Mutating a minibinder against a haloarchaeal DUF192 protein

The starting design is a 67-residue minibinder that rests two helices and a C-terminal loop against its target, the DUF192 domain-containing protein of Haloarcula vallismortis. All structures and changes in binding described here come from calculation, not from experiment.

Target sequence: MTVTEERLVLQLPEERVVTEKAETFYEKLKGLRFRSSGKMFFDLGKVARTMVDTVFVYDDLYLYFLDEDMTVVERKCLPPNRFYTPETGYRFLLESFEDLNLEEGDEVNVELPGLSGFAVAQHG

Starting design: NKKKEFLKKFKEFLKRMKKYYKIAKELQKQGKYKEVEEIFNKYLETKKELKKEGIKAGIFDEDGNAR

Structure prediction before any mutation:
Amino acid sequence: MTVTEERLVLQLPEERVVTEKAETFYEKLKGLRFRSSGKMFFDLGKVARTMVDTVFVYDDLYLYFLDEDMTVVERKCLPPNRFYTPETGYRFLLESFEDLNLEEGDEVNVELPGLSGFAVAQHG
Amino acid sequence: NKKKEFLKKFKEFLKRMKKYYKIAKELQKQGKYKEVEEIFNKYLETKKELKKEGIKAGIFDEDGNAR
């Protein structure tokens, strides 16, 4: 089994942030569970109203729901062990234990290559 | 009827997960990562079953998403 955890650089309106990217099905199911710090980016592959949850997440988690243009369509902060179904369909999800100060209508941009030294998957 | 049964199972799932949350946290502090993974696998199995029940009850679409 090959497990590779990739990192992305995202350009937000006021700052750049580094986030992990969930690539495999397993990584997408696990997300930030059993952790209290970090960021993770998810691509659902289609627009949908997929329910999210913070089961086994160890601190309040900021959720930024993004449409296919990577524009924030909804934001939510959930405490541990909660379920939430976004009101708006989304394709991408950015999770963070820190408030990234994104608001609806903000654009998020992926900055590619900077992966020289290739990131190795690490699980907690 | 199916919706009522689903809601009952969902409430039981939430109660079980709250119990396992405390256990997982303690196991992780002790470095017992295999035991934490077992708890995660039980969560995945139960969540899969709930998804099927939610689809049967008409709460989720056939992909398991909100309509």

The binder's first helix lies along the target's Phe83, Val55, Phe56 and Tyr58, all in loops. Its second helix meets the target's helical Tyr26, Leu29 and Lys30, along with Arg33, Phe34 and Asp53. The binder's loop runs beside target residues Lys46 to Thr50. Each design below is compared with the baseline, the best design up to that point, beginning with this one.

What happens with Y21F+E37A+N65E? The combination is predicted to diminish binding sharply, and no reliable pose emerges. In the baseline, Tyr21 of the first helix lies against the target's Phe56, Tyr58, Pro80 and Asn81, Glu37 of the second grazes its Tyr26, and loop residue Asn65 hydrogen-bonds to its Thr50. The mutations remove a hydroxyl, remove a charge and introduce a longer acidic side chain, and their effects cannot be separated.

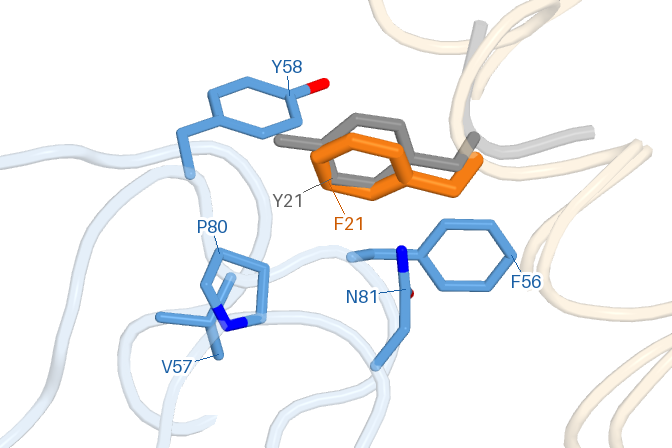
Y21F near the target's Phe56, Tyr58, Pro80 and Asn81, with the old side chain gray, the new one orange and target residues blue. The close-ups each come from a single predicted structure, whose polar contacts are dashed; some don't hold up in repeat predictions, and the text doesn't count them.

How does K51L fare? It is predicted to be neutral, so the baseline stays. Neither lysine nor leucine at this second-helix position touches the target consistently. Elsewhere, the binder's Lys18 picks up a contact with the target's Asn81, to no evident benefit.

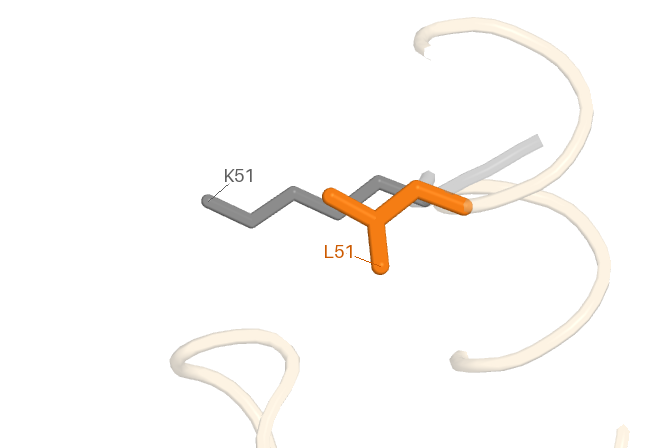
K51L, with no target residue near enough to be drawn.

What does F13E+Q28N+A66V do? This design is much less likely to bind, by the model, which cannot place it with confidence. In the first helix, Phe13 had rested on the target's Phe83, and Gln28 had hydrogen-bonded to its Tyr58 and the backbone of its Phe34. Ala66, in the loop, had paired backbones with the target's Arg49. A charge at an aromatic contact or a shortened amide could each be costly, though neither is isolated here.

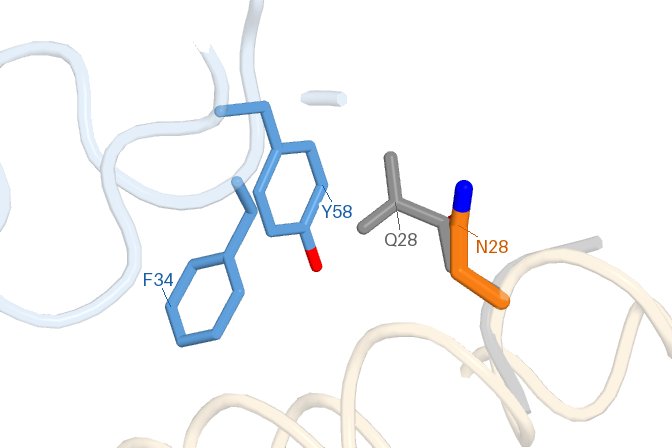
Q28N beside the target's Phe34 and Tyr58.

What is the effect of I59V? It is computed to be unfavorable. This loop position has no lasting contact with the target before or after losing a methyl group. The binder's Ala24 does lose touch with the target's Phe56, but the contacts offer no clear explanation.

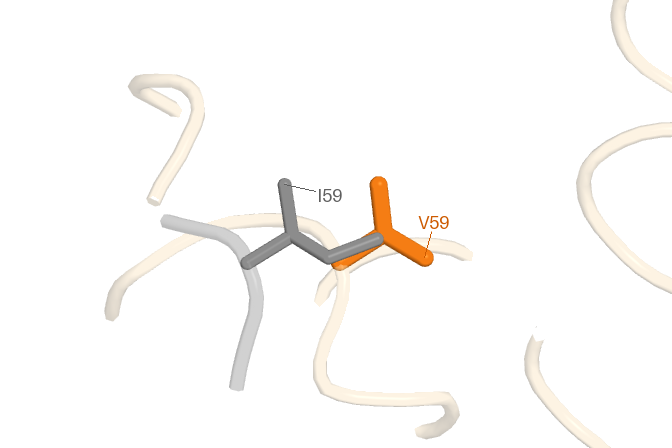
I59V, with no target residue within drawing range.

How does the design respond to Y43L? The mutation is strongly disfavored by the calculation, leaving no dependable pose. From the second helix, Tyr43 hydrogen-bonds to the target's Arg33 and Asp53 while lying against its Arg33, Val55 and Phe56. Leucine has neither the hydroxyl nor the ring, and this partly charged, partly nonpolar site probably calls for both.

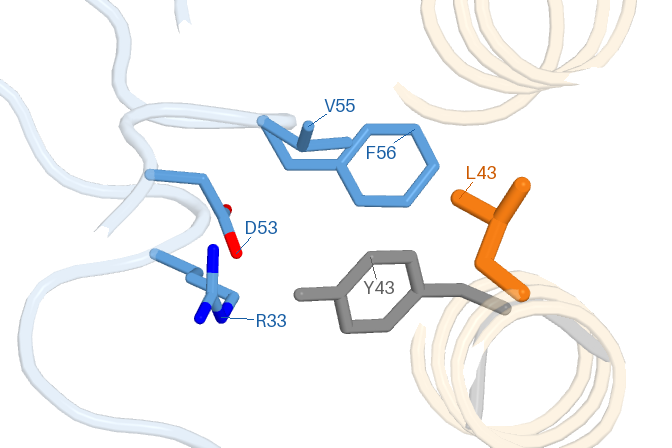
Y43L among the target's Arg33, Asp53, Val55 and Phe56.

What comes of F40Y+Y43G+R67S? Together they are predicted to be highly deleterious, and the placement becomes uncertain. Phe40, in the second helix, had nestled among the target's Tyr26, Leu29, Lys30, Arg33 and Phe34, and the terminal Arg67 had made a backbone hydrogen bond to its Arg49. Glycine removes the entire Tyr43 side chain and tends to weaken helices. That may be explanation enough, so little can be concluded about the other two mutations.

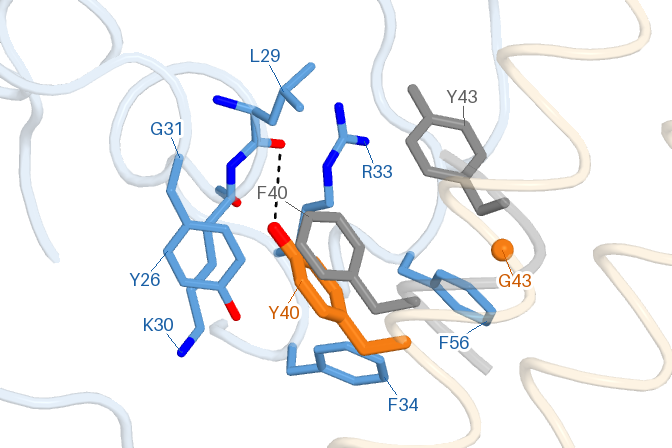
F40Y and Y43G with the target's Tyr26, Leu29, Lys30, Arg33, Phe34 and Phe56.

What about Q28L+Y43M+N65T? The set is computed to be very unfavorable, with no trustworthy pose. Leucine cannot make the hydrogen bonds of Gln28, and methionine cannot reproduce those of Tyr43. Threonine also replaces the Asn65 amide that lay against the target's Ala48 and Thr50. Lost polar contacts are a plausible cause, but no single one can be blamed.

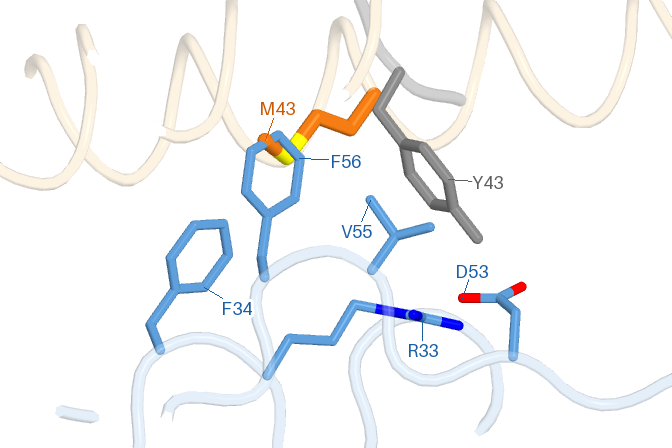
Y43M near the target's Arg33, Phe34, Asp53, Val55 and Phe56.

Where does L7P+K51L+N65D lead? It is predicted to boost binding and becomes the baseline. Asp65 keeps asparagine's contacts with the target's Ala48 and Thr50, including the hydrogen bond, and adds a salt bridge to its Lys46. Position 7, in the first helix, has no stable target contact as leucine or proline, and the binder's Leu51 only brushes the target's Met51.

Other contacts shift as well. The binder's Phe10, Leu14 and Glu37 gain the target's Met51, Asn81 and Lys30, respectively, the last through a salt bridge, while its Tyr21 and Ala24 lose the target's Pro80 and Phe56. An acid of asparagine's size next to a lysine is an appealing explanation, and K51L alone was neutral, but the proline's share is unknown.

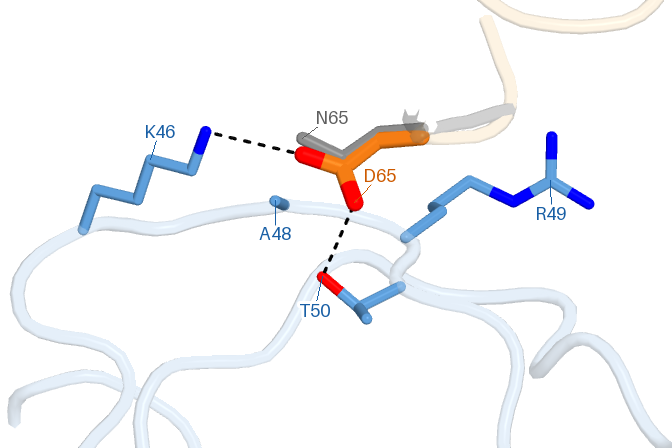
N65D alongside the target's Lys46, Ala48, Arg49 and Thr50.

How does F13D turn out? It is predicted to diminish binding greatly, and the model finds no convincing pose. Aspartate puts a short, charged side chain where a ring had met the target's Phe83. This contact probably needs nonpolar bulk, which also fits the earlier design containing glutamate here.

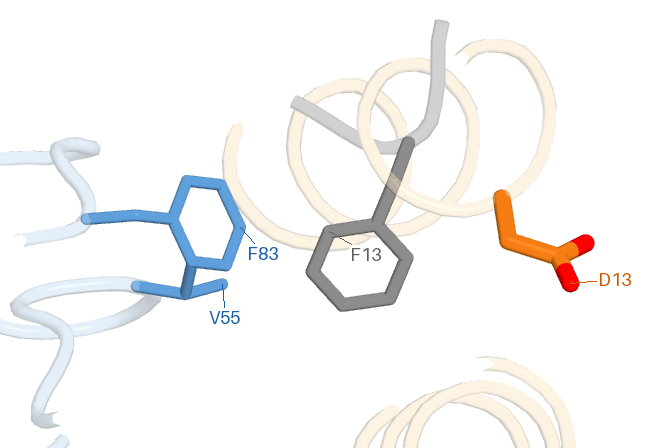
F13D near the target's Val55 and Phe83.

What follows from Y20R+L51I+A66V? The design is heavily disfavored by the calculation, although it keeps a pose. Arg20, in the first helix, still lies on the target's Phe56 as tyrosine did, and Ile51 still skims its Met51. Val66 preserves the backbone pairing with the target's Arg49 and also reaches its Thr85, while the binder's Leu14 loses the target's Asn81. These modest shifts do not account for so large a drop.

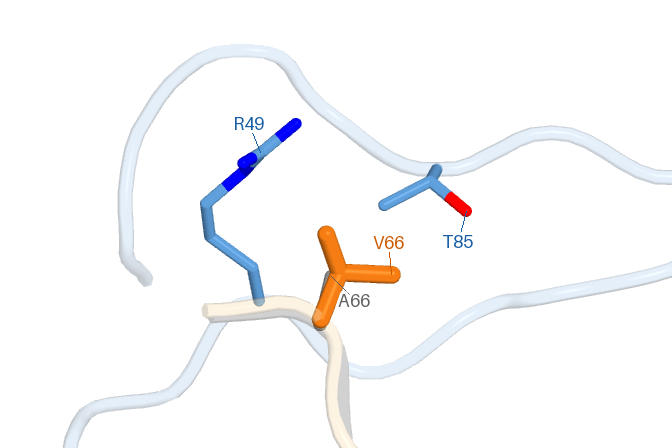
A66V beside the target's Arg49 and Thr85.

What does F10L+A24K+D65M bring? It is far less likely to bind, by the model, and has no well-defined placement. Leucine shrinks the first-helix side chain that touched the target's Met51 and Phe83. Lysine puts length and charge where the small Ala24, in the same helix, met the target's Phe34, and methionine cannot form the salt bridge of Asp65. Any of these might contribute.

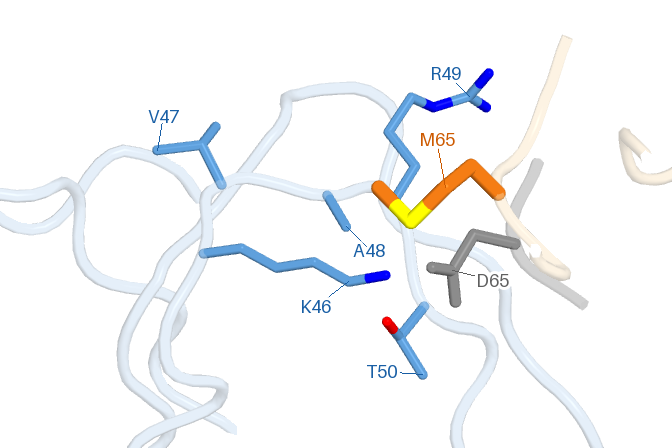
D65M with target residues Lys46 through Thr50.

What happens with Y21W? The mutation is computed to be favorable and is carried into the baseline. Tyr21 had been touching the target's Phe56 and Tyr58, and tryptophan keeps both while extending to its Val55, Val57, Pro80 and Asn81. The binder's Gln28 also settles against the target's Phe34. The larger ring system probably fills the space between these target loops more completely.

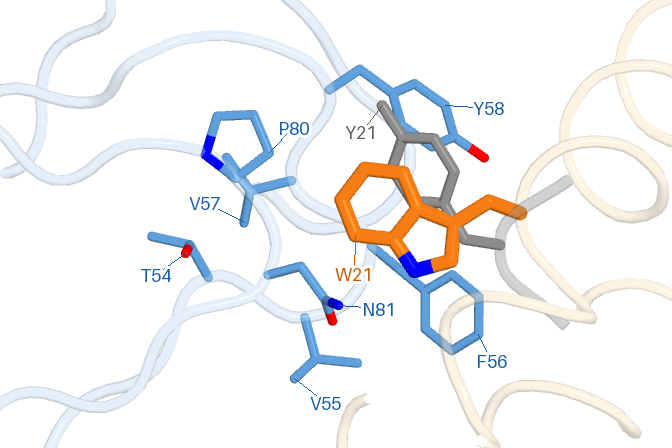
Y21W among the target's Val55, Phe56, Val57, Tyr58, Pro80 and Asn81.

How does K25Q fare? It is predicted to be strongly deleterious, with no secure pose. Lys25, one helical turn beyond Trp21, had lain against the target's Tyr58. Lysine's long chain and positive charge can both suit an aromatic face, and glutamine may be too short or miss that charge, though one contact is a thin explanation for such a loss.

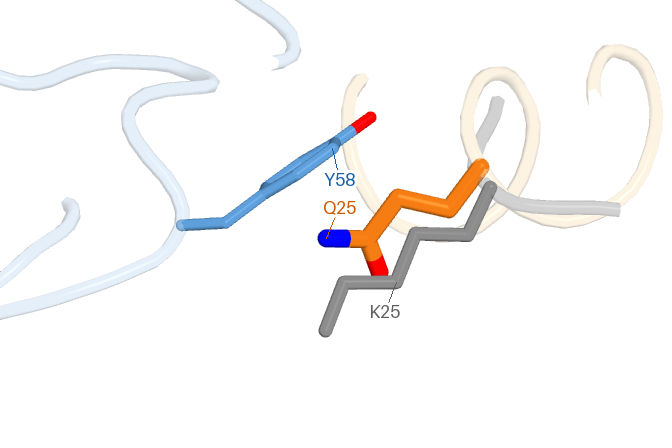
K25Q next to the target's Tyr58.

What is the effect of R67E? It is computed to be very unfavorable, and the binder can no longer be placed reliably. Arg67 had bonded to the target's Arg49 through its backbone, which glutamate could do equally well. The charge reversal may disturb the binder's already acidic loop, but the contacts leave the result unexplained.

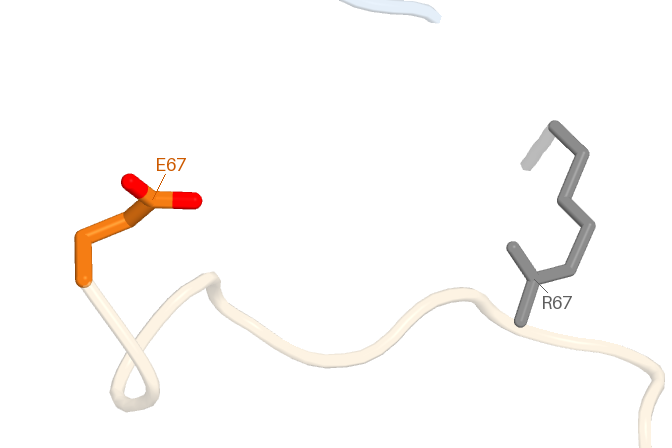
R67E, with no target residue close enough to show.

What comes of Y43I? It is predicted to diminish binding severely, again without a credible pose. In this baseline, Tyr43 hydrogen-bonds to the target's Arg33 and Asp53 and also touches its Val55. Isoleucine, like leucine, offers only a shorter hydrocarbon, reinforcing the inference that nonpolar character alone is insufficient here.

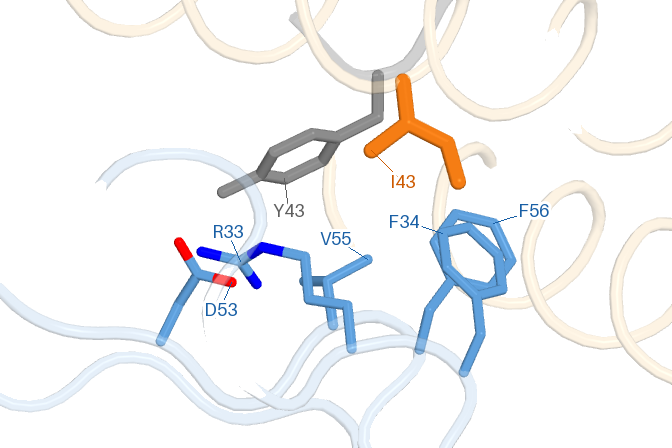
Y43I surrounded by the target's Arg33, Phe34, Asp53, Val55 and Phe56.

How does the design respond to F10M? The mutation is favored by the calculation and joins the baseline. Met10 keeps phenylalanine's contact with the target's Phe83 but gives up the one with its Met51. Meanwhile the binder's Leu50, in the second helix, gains a contact with that same Phe83. A slimmer, flexible side chain may let both helices close around the target ring.

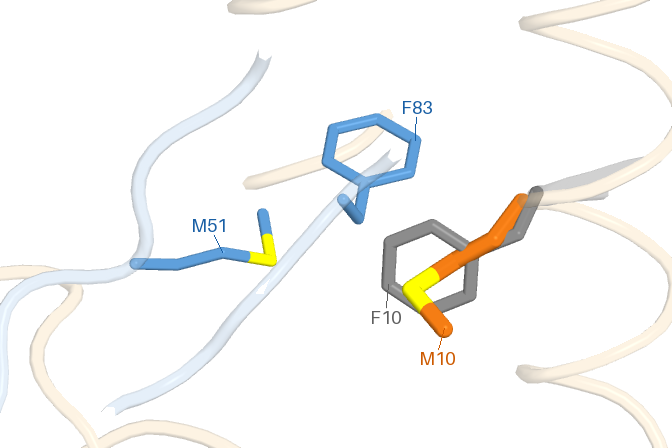
F10M near the target's Met51 and Phe83.

What about F40R+Y43L+A66F? The combination is predicted to be highly deleterious and yields no settled pose. Arginine brings positive charge to the site Phe40 occupied beside the target's Lys30 and Arg33, where repulsion is plausible, and phenylalanine adds bulk where Ala66 met its Arg49. Y43L was already strongly disfavored alone in the starting design, so neither companion can be judged separately.

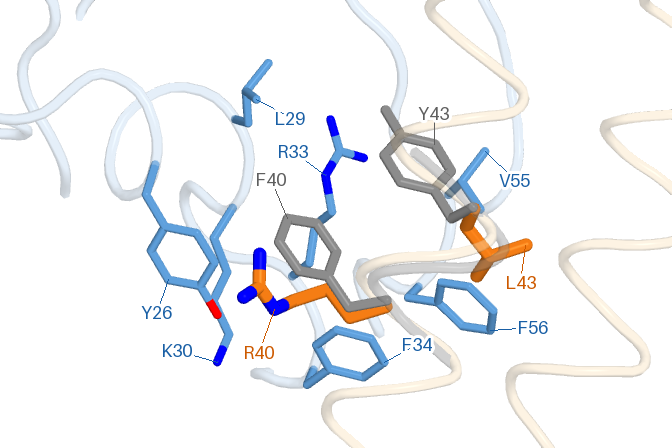
F40R and Y43L with the target's Tyr26, Leu29, Lys30, Arg33, Phe34, Val55 and Phe56.

How does L50A turn out? The design is much less likely to bind, by the model, and its position on the target is unresolved. Alanine is probably too short to maintain the contact Leu50 made with the target's Phe83, and it may also loosen the packing between the binder's helices.

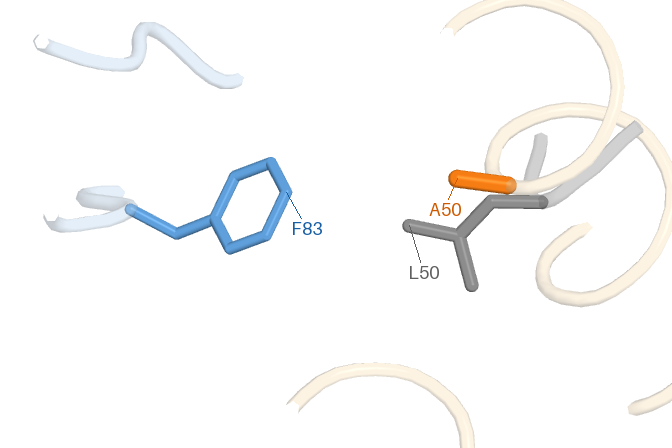
L50A beside the target's Phe83.

The best design overall carries L7P+F10M+Y21W+K51L+N65D. It is predicted to bind far better than the starting design, and its interface is modelled with confidence.

Final design: NKKKEFPKKMKEFLKRMKKYWKIAKELQKQGKYKEVEEIFNKYLETKKELLKEGIKAGIFDEDGDAR

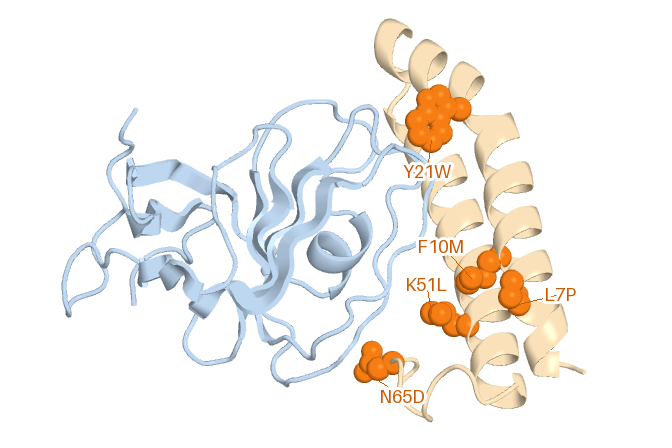
The final complex, with the target pale blue, the binder pale orange and side chains that differ from the start as orange spheres.

The predictions favor a binder that covers the target's nonpolar loop residues and answers the charges beside them. Around the target's Phe83, they favor methionine at binder position 10, phenylalanine at 13 and leucine at 50, with Leu14 alongside. The target's Val55 to Tyr58 stretch suits a large aromatic, tryptophan, at binder position 21, with lysine kept at 25. Tyrosine at 43 supplies both a ring and hydrogen bonds to the target's Arg33 and Asp53.

The binder's Phe40, Gln28 and Asp65 were changed only in combinations, so their support is less direct. In the model, Phe40 fills the site by the target's Leu29 and Phe34, Gln28 bonds to its Phe34 backbone and Tyr58, and Asp65 joins Asp63 in pairing with its Lys46. The calculations argue against an acid at binder position 13 or 67, an aliphatic replacement at 43, and trimming Leu50 or even Ile59, which makes no consistent contact with the target.